# Fitting a nanobody to a Dabb family protein

An arginine sits on a strand of this target, a Dabb family protein from Actinomycetospora, offering both a charged side chain and backbone groups for hydrogen bonding. The site spans that strand and nearby helices and loops.

Target: MSVTHVVTFTWVEGTTPETVENIRARLQGWIDRGEGLDGLTAWHGGSDLGLAAGNAAFGVSATCVDRAAYVRYRDHPEHRAIISEHIAPHIATRSAVQFEHAS

Starting nanobody: QVQLQESGGGLVQAGGSLRLSCAASGYDFFLLEMGWYRQAPGKEREFVAAILVHGSTNYADSVKGRFTISRDNAKNTVYLQMNSLKPEDTAVYYCAATENSGRPPDYWGQGTQVTVSS

Structure prediction before any mutation:
């Protein structure tokens, strides 16, 4: 069973669009290099489009072939570094889910 | 998956100070909202303090100005500095962690006893 992880964030007041783009680009760059991410089959991240009031500000979706691949993605050293250094200081709220599905 | 271990409890005279520590193990400490709760005998567990992912803090009215929560993400540790302690602060103090904003804590420590004598 594949596993898809979805997380959303809202940002603390004063977070600039430049900061958010830096976060997106750092995550995408890490994903594009791909080392240690065996079993990650899809990744998407970006800012909310504003299509509904009350939406979160930013979302990430990662699909993995199994739970073990998701754990490698979650615990990847570069992922943790990007989060701790560049994302966490700006997070006002966070909500996440992981669910199984057919490939 | 996340394990929490409190330390630093003990016996202290009223007006004294005590610092509690909570060591976290497991993944992604820096994405957790951390908090302290306490439970006196015969009472329900009550909120004491929380520190959010970005560092903002919240306190119960009964401890504002006397208690300070802080975190050290490099050491995976959260602290509760307790000053001007009162007998009413006597309780078992629990460290707690929350993965998703606005939800009850997902992980709890075993607790550390704080006793404040007159």
């Amino acid at each position: 069973m594949s596993v898809t992880h979805v997380v959303t964030f809202t940002w603390v007041e004063g977070t600039t669009p430049e900061t958010v783009e830096n976060i997106r680009a750092r995550l995408q760059g890490w994903i594009d290099r791909g080392e240690g991410l065996d079993g990650l089959t899809a990744w998407h991240g970006g800012s909310d489009l504003g299509l509904a009031a009350g939406n979160a500000a930013f979302g990430v979706s990662a699909t993995c072939v199994d739970r073990a691949a998701y754990v490698r993605y979650r615990d990847h050293p570069e992922h943790r570094a990007i989060i701790s250094e560049h994302i966490a200081p700006h997070i006002a709220t966070r909500s996440a889910v992981q669910f199984e599905h057919a490939s | 998956q996340v394990q929490l271990q409190e330390s630093g409890g003990g016996l202290v005279q009223a007006g004294g100070s005590l610092r509690l520590s909570c060591a976290a193990s497991g993944y992604d400490f820096f994405l957790l909202e951390m908090g302290w709760y306490r439970q006196a005998p015969g009472k329900e567990r009550e909120f004491v303090a929380a520190i959010l992912v970005h560092g903002s803090t919240n306190y119960a009215d009964s401890v504002k100005g006397r208690f300070t929560i802080s975190r050290d993400n490099a050491k995976n540790t959260v602290y509760l500095q307790m000053n001007s302690l009162k007998p009413e602060d006597t309780a078992v103090y629990y460290c707690a962690a929350t993965e998703n904003s606005g939800r009850p804590p997902d992980y709890w420590g075993q607790g550390t006893q704080v006793t404040v004598s007159s």

Every structure and outcome here is a computed estimate, not a measurement. Numbering runs sequentially along each chain, without an antibody scheme. Each trial substitutes binder residues in the incumbent, the best design so far.

## Trial 1

Problem: In CDR1, Tyr27 rests on target Arg74, and Phe30 on Arg80, Ile83 and Ser84. CDR3's Ser101 touches target Thr93 and hydrogen-bonds to Arg94's backbone. Would Tyr27→Lys, Phe30→Trp and Ser101→Val beat the starting design?

Solution: Probably not; the variant falls far short, with no reliable pose. Lysine near arginine and extra bulk against the helix are both suspects.

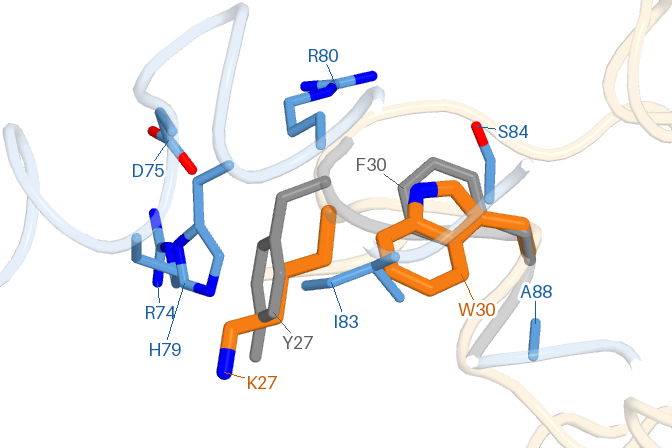
Phe30→Trp and Tyr27→Lys overlaid on the earlier pose near target Arg74 and Ile83, with old side chains gray, new ones orange and target residues blue. These views use one predicted model apiece and draw its polar contacts as dashes; the text counts only contacts that most of the models share.

## Trial 2

Problem: Leu31 contacts target Ile83 and Arg94. CDR2's His54 touches target Val12, Pro89 and Ile91, hydrogen-bonding to Ile91's backbone. Asp106 has no steady partner. Predict the consequence of Leu31→Phe, His54→Asn, Ser101→Ala and Asp106→Glu.

Solution: Probably much weaker engagement. No dependable pose emerges, and the four effects cannot be separated.

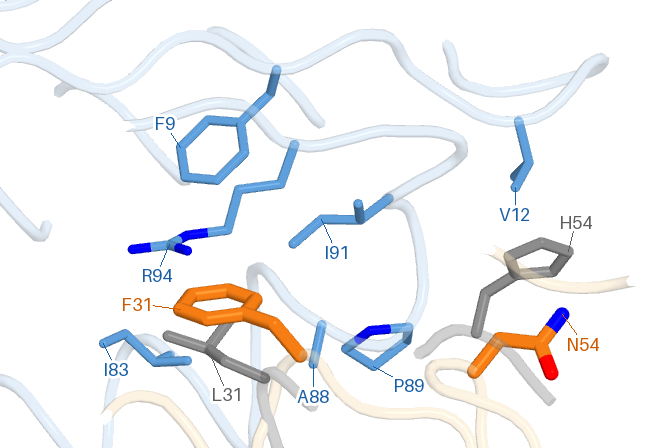
His54→Asn and Leu31→Phe near target Ile83, Pro89 and Ile91.

## Trial 3

Problem: Glu99's backbone hydrogen-bonds to target Arg94. Where does Glu99→Asp, with Tyr27→Leu, Leu31→Thr and Ser101→Asn, stand against the incumbent?

Solution: Far behind in predicted binding, without a settled pose. Threonine may cover target Ile83 less well than leucine.

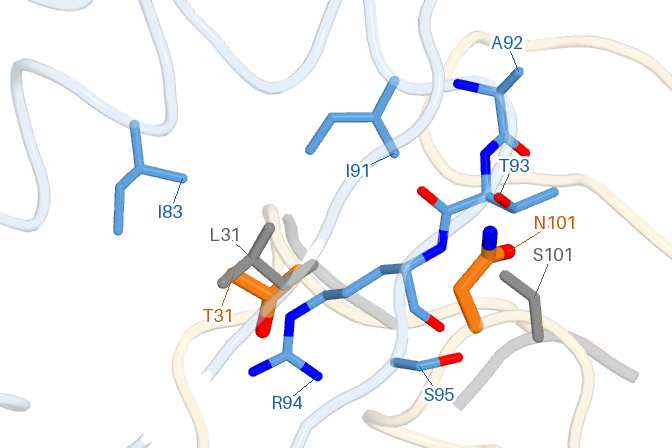
Ser101→Asn and Leu31→Thr overlaid on the earlier pose near target Ile83 and Arg94.

## Trial 4

Problem: Phe30 lies against target Arg80, Ile83 and Ser84. How does Phe30→Val affect recognition?

Solution: Predicted recognition improves, and this becomes the incumbent. Valine touches only Ser84, so the gain comes with less contact. A compact nonpolar group may sit more comfortably against the helix.

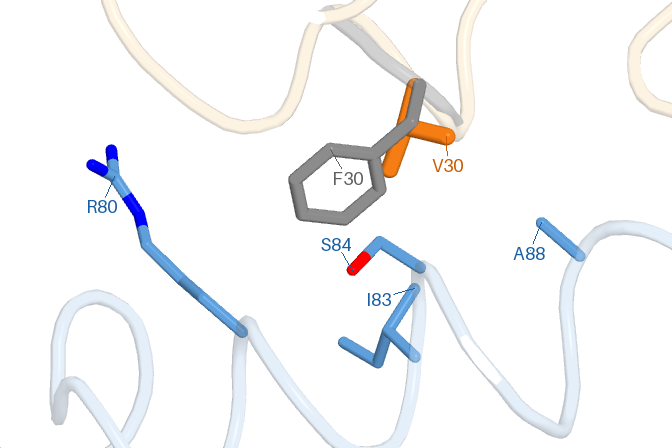
Phe30→Val beside target Arg80, Ile83 and Ser84.

## Trial 5

Problem: Asn100 touches target Ser95 and hydrogen-bonds to Ala96's backbone. Does Asn100→Arg, with Leu31→Ile and His54→Val, improve binding?

Solution: No, predicted binding is far worse and the pose uncertain. Valine's side chain cannot hydrogen-bond to target Ile91, and arginine may fit poorly beside the strand.

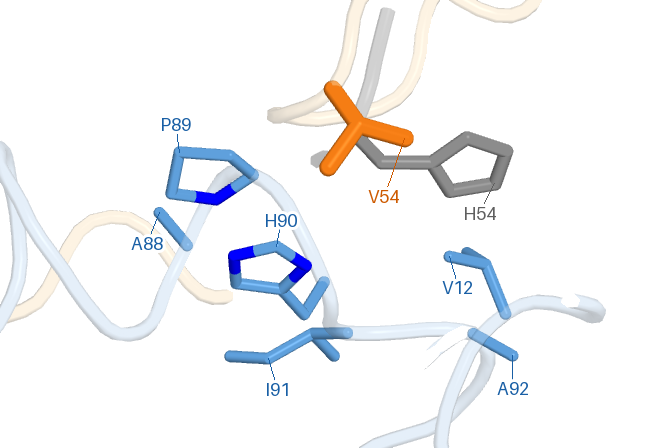
His54→Val overlaid on the earlier pose near target Pro89 and Ile91.

## Trial 6

Problem: Tyr27 leans on target Arg74, His54 touches Val12 and Pro89 while bonding to Ile91, and binder Leu52 has no steady contact. Which way do Tyr27→Leu, Leu52→Thr and His54→Asn shift affinity?

Solution: Predicted affinity drops sharply. Leu27 only grazes target Arg80, and Asn54 keeps Pro89 and the Ile91 bond but loses Val12. Binder Val30 gains contact with Ile83, and binder Asn76 bonds to Arg80, evidently without compensating.

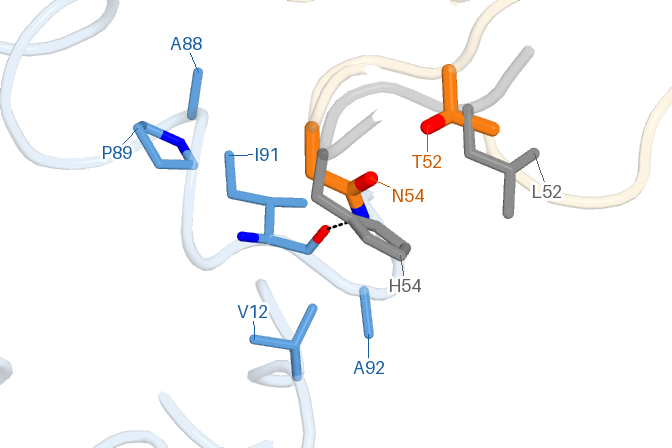
His54→Asn and Leu52→Thr near target Val12, Pro89 and Ile91.

## Trial 7

Problem: Tyr27's ring rests on target Arg74. Would Tyr27→Leu alone beat the incumbent?

Solution: Probably not; it falls short. Leucine merely brushes target Arg74, Asp75 and Arg80, though Val30 reaches Ile83. In this setting, the aromatic ring probably makes the better partner for arginine.

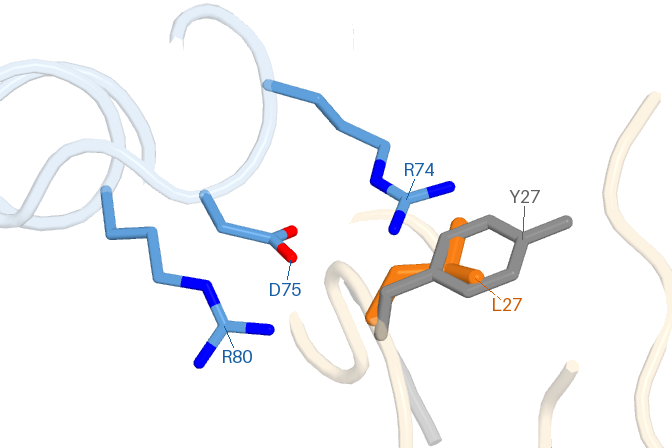
Tyr27→Leu beside target Arg74, Asp75 and Arg80.

## Trial 8

Problem: Val53 sits against target Ala88 and Ile91, and Asn100 bonds to Ala96. Predict the consequence of Tyr27→Leu, Val53→Thr and Asn100→Glu.

Solution: Probably much weaker engagement, with no trustworthy pose. Beyond the cost of Leu27, threonine brings a hydroxyl to a nonpolar patch, and glutamate lacks asparagine's hydrogen-bond donor.

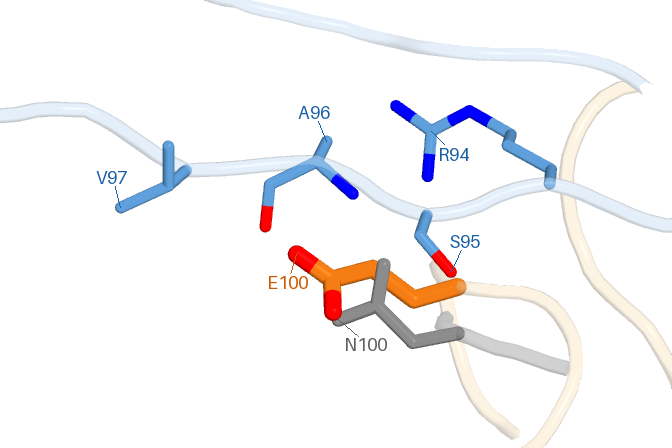
Asn100→Glu overlaid on the earlier pose near target Ser95 and Ala96.

## Trial 9

Problem: Val30 touches target Ser84. Where does Val30→Thr stand against the incumbent?

Solution: Far behind in predicted binding, and the pose becomes unreliable. Threonine has nearly valine's shape, so the likely cost is a hydroxyl that sheds water without finding a good partner.

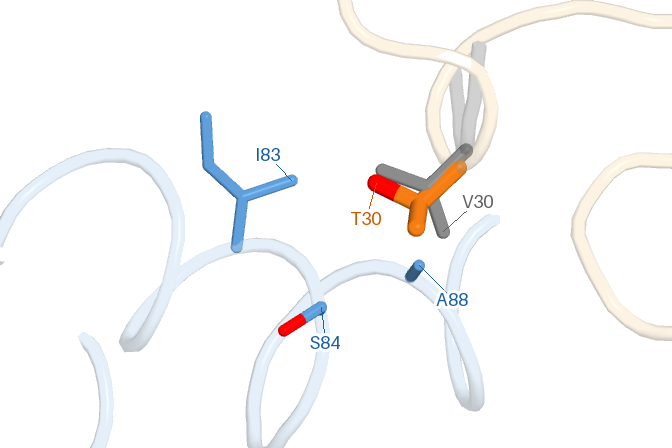
Val30→Thr overlaid on the earlier pose near target Ile83 and Ser84.

## Trial 10

Problem: Leu31 contacts target Ile83 and Arg94, while Asn100 and Ser101 line the strand. How do Leu31→Lys, Asn100→Met and Ser101→Leu affect recognition?

Solution: Predicted recognition suffers badly, leaving no convincing pose. Lysine may repel Arg94, and neither new CDR3 side chain can donate a hydrogen bond.

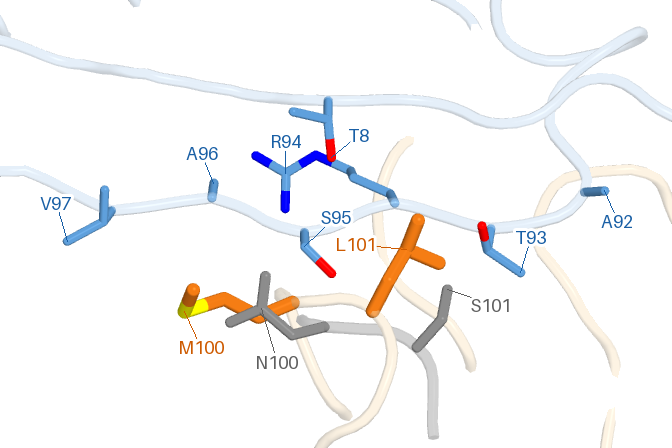
Ser101→Leu and Asn100→Met overlaid on the earlier pose near target Arg94 and Ala96.

## Trial 11

Problem: Gly26 has no steady contact, Asp28 lies near the like-charged target Asp75, and Val30 touches Ser84. Do Gly26→Ser, Asp28→Arg and Val30→Ala improve binding?

Solution: No, predicted binding worsens. Ala30 keeps Ser84 and Tyr27 gains target Arg80. Arg28, however, presses against target Arg74 and approaches Arg94, probably trading one repulsion for another.

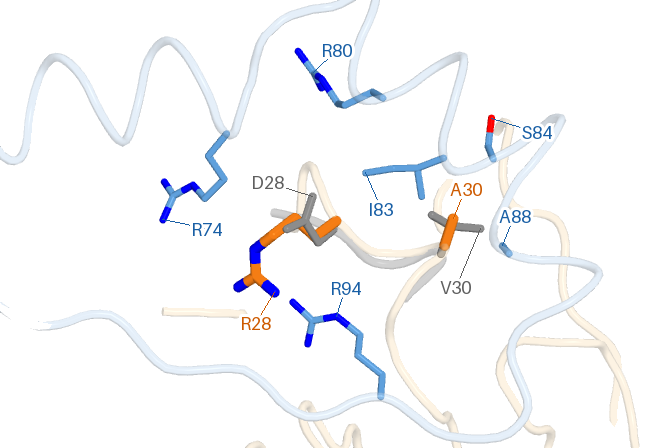
Val30→Ala and Asp28→Arg near target Arg74, Ser84 and Arg94.

## Trial 12

Problem: Tyr27 and Asp28 face target Arg74 and Asp75, while Asn100 and Ser101 bond to the strand. Which way do Tyr27→Thr, Asp28→Thr, Asn100→Gln and Ser101→Glu shift affinity?

Solution: Predicted affinity falls steeply, and no firm pose remains. The longer CDR3 side chains may misplace their polar groups, though nothing isolates them.

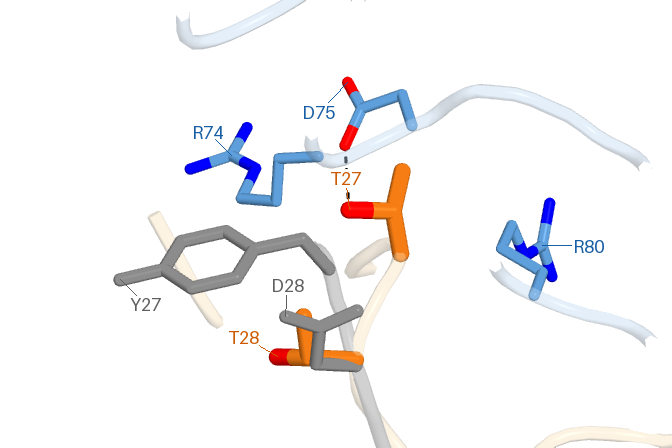
Tyr27→Thr and Asp28→Thr near target Arg74, Asp75 and Arg80.

## Trial 13

Problem: Leu31 and Ser101 both meet target Arg94. Would Leu31→Phe and Ser101→Arg, with Tyr27→Gln and Asp28→Glu, beat the incumbent?

Solution: Probably not; the variant falls far short and its placement is uncertain. Glu28 retains negative charge near target Asp75, and Arg101 could repel Arg94.

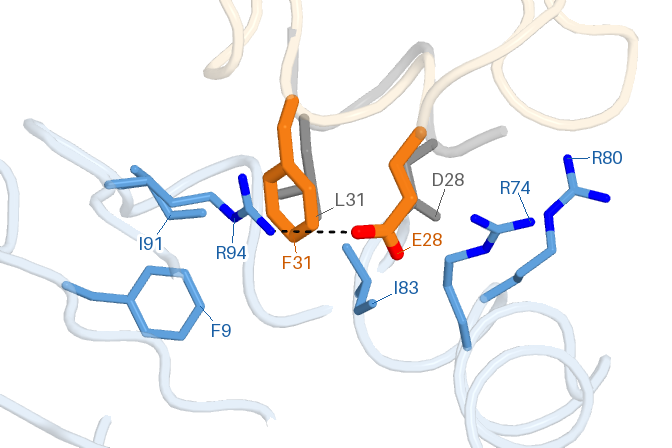
Leu31→Phe and Asp28→Glu near target Arg74, Ile83 and Arg94.

## Trial 14

Problem: Val30 touches target Ser84, and Val53 covers Ala88 and Ile91. Predict the consequence of Asp28→Asn, Val30→Trp and Val53→Asp.

Solution: Probably much weaker engagement, without a credible pose. Tryptophan may crowd the helix, and aspartate is a poor match for a nonpolar surface.

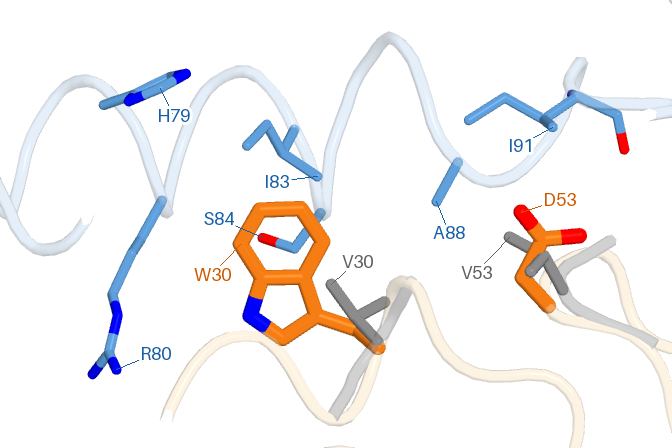
Val30→Trp and Val53→Asp overlaid on the earlier pose near target Ser84, Ala88 and Ile91.

## Trial 15

Problem: Asp28 neighbours target Asp75, while Val53 and His54 both meet Ile91. Where does a variant with Asp28→Ser, Val53→Ile and His54→Asn stand?

Solution: Ahead in predicted binding, so all three carry forward. Ser28 removes the like-charge pairing and skims target Arg74. Ile53 keeps Ala88 and Ile91 and adds Arg94, while Asn54 preserves histidine's contacts. Less repulsion and fuller packing may both contribute.

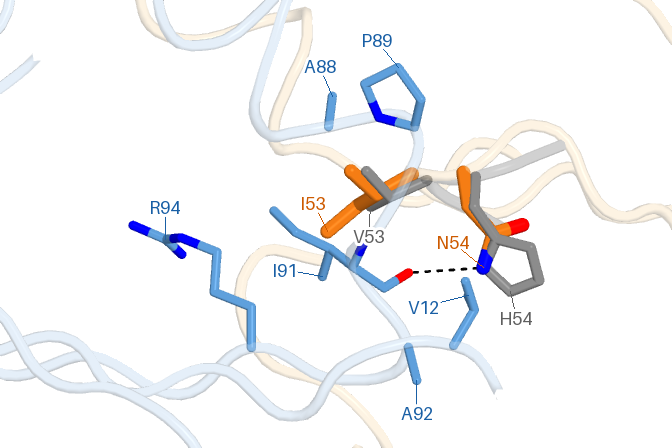
His54→Asn and Val53→Ile near target Pro89, Ile91 and Arg94.

## Trial 16

Problem: Leu31 nestles against target Ile83 and Arg94. How does Leu31→Trp affect recognition?

Solution: Predicted recognition suffers. Tryptophan adds target Phe9 and Ile87, and binder Asn76 bonds to Arg80, but Val30 loses Ser84. The large ring may shift CDR1 out of its preferred seat.

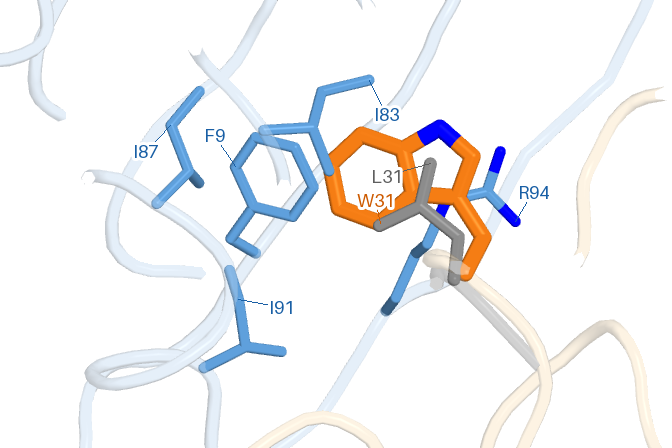
Leu31→Trp among target Phe9, Ile83, Ile87 and Arg94.

## Trial 17

Problem: Gly26 and Leu52 lack steady contacts, Tyr27 rests on target Arg74, and Asn54 touches Val12 and Pro89 while bonding to Ile91. Do Gly26→Ser, Tyr27→Leu, Leu52→Thr and Asn54→Ser improve binding?

Solution: Yes, predicted binding improves, and this becomes the incumbent. Leu27 now settles against target Asp75 and Arg80. Ser54 loses Val12 but keeps Pro89 and the Ile91 bond, while Ser26 and Thr52 make no steady contact. Leu27 hurt on its own earlier, so its new neighbours, Ser26 and Ser28, may help it fit.

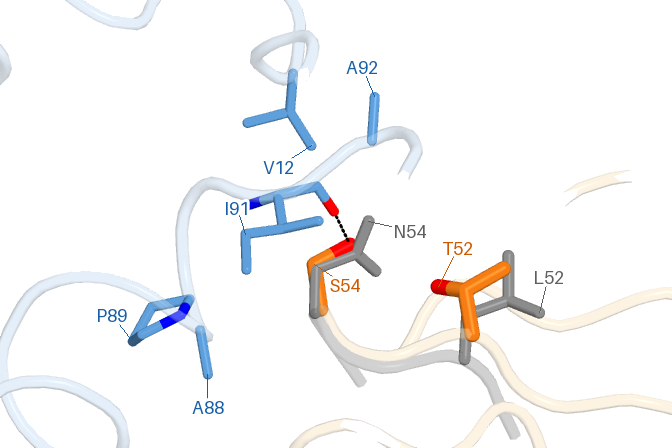
Asn54→Ser and Leu52→Thr near target Val12, Pro89 and Ile91.

## Trial 18

Problem: Leu27 and Leu31 lie against the target's helical surface, while Ser54 and Asn100 bond to its backbone. Which way do Leu27→Pro, Leu31→Met, Ser54→Arg and Asn100→His shift affinity?

Solution: Predicted affinity drops sharply, with no reliable pose. Proline could distort CDR1, and arginine may be too long to reproduce serine's bond.

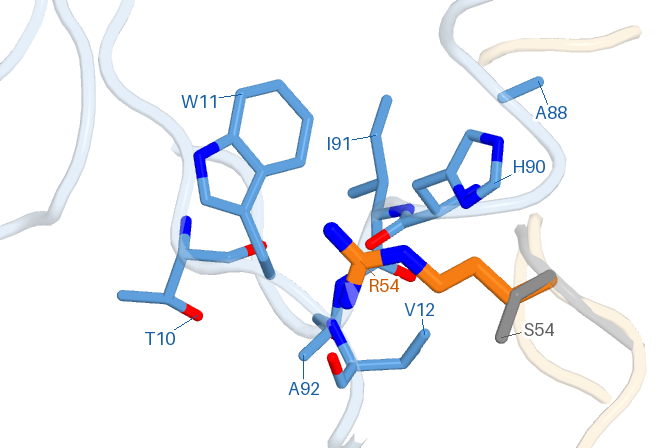
Ser54→Arg overlaid on the earlier pose near target Val12 and Ile91.

## What this target wants

The best design comes from trial 17 and includes the substitutions of trials 4 and 15. It has a confidently modelled interface and is predicted to bind far better than the start.

Final nanobody: QVQLQESGGGLVQAGGSLRLSCAASSLSFVLLEMGWYRQAPGKEREFVAAITISGSTNYADSVKGRFTISRDNAKNTVYLQMNSLKPEDTAVYYCAATENSGRPPDYWGQGTQVTVSS

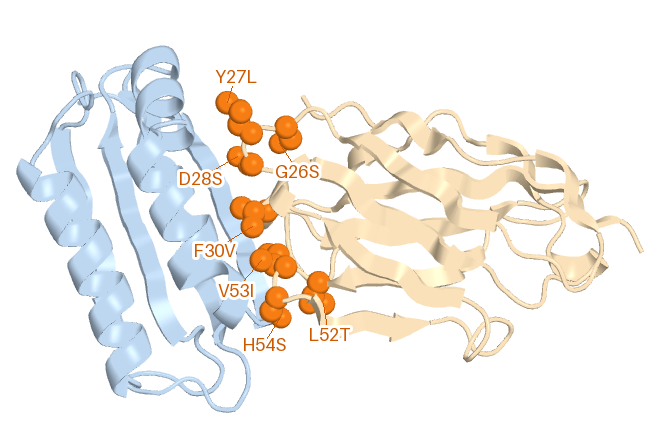
The final complex, with the target pale blue, the binder pale orange and side chains differing from the start as orange spheres.

The predictions favor keeping binder Glu99, Asn100 and Ser101 hydrogen-bonded to the strand at target Arg94 and Ala96. Every variant altering them loses its pose, although each carries other substitutions too.

They also favor modest nonpolar side chains: Val30 against target Ser84, Leu31 against Ile83 and Arg94, and Ile53 over Ala88 and Ile91. Binder position 54 appears to want a hydrogen-bond donor for Ile91's backbone, and serine suffices. Position 28 seems best neutral, since target charges of both signs lie nearby. Leucine at 27 works only in some surroundings.

Avoid threonine at 30 and tryptophan at 31, each predicted to hurt alone. Polar groups at 53 also look unfavorable, though they are only tried in combination.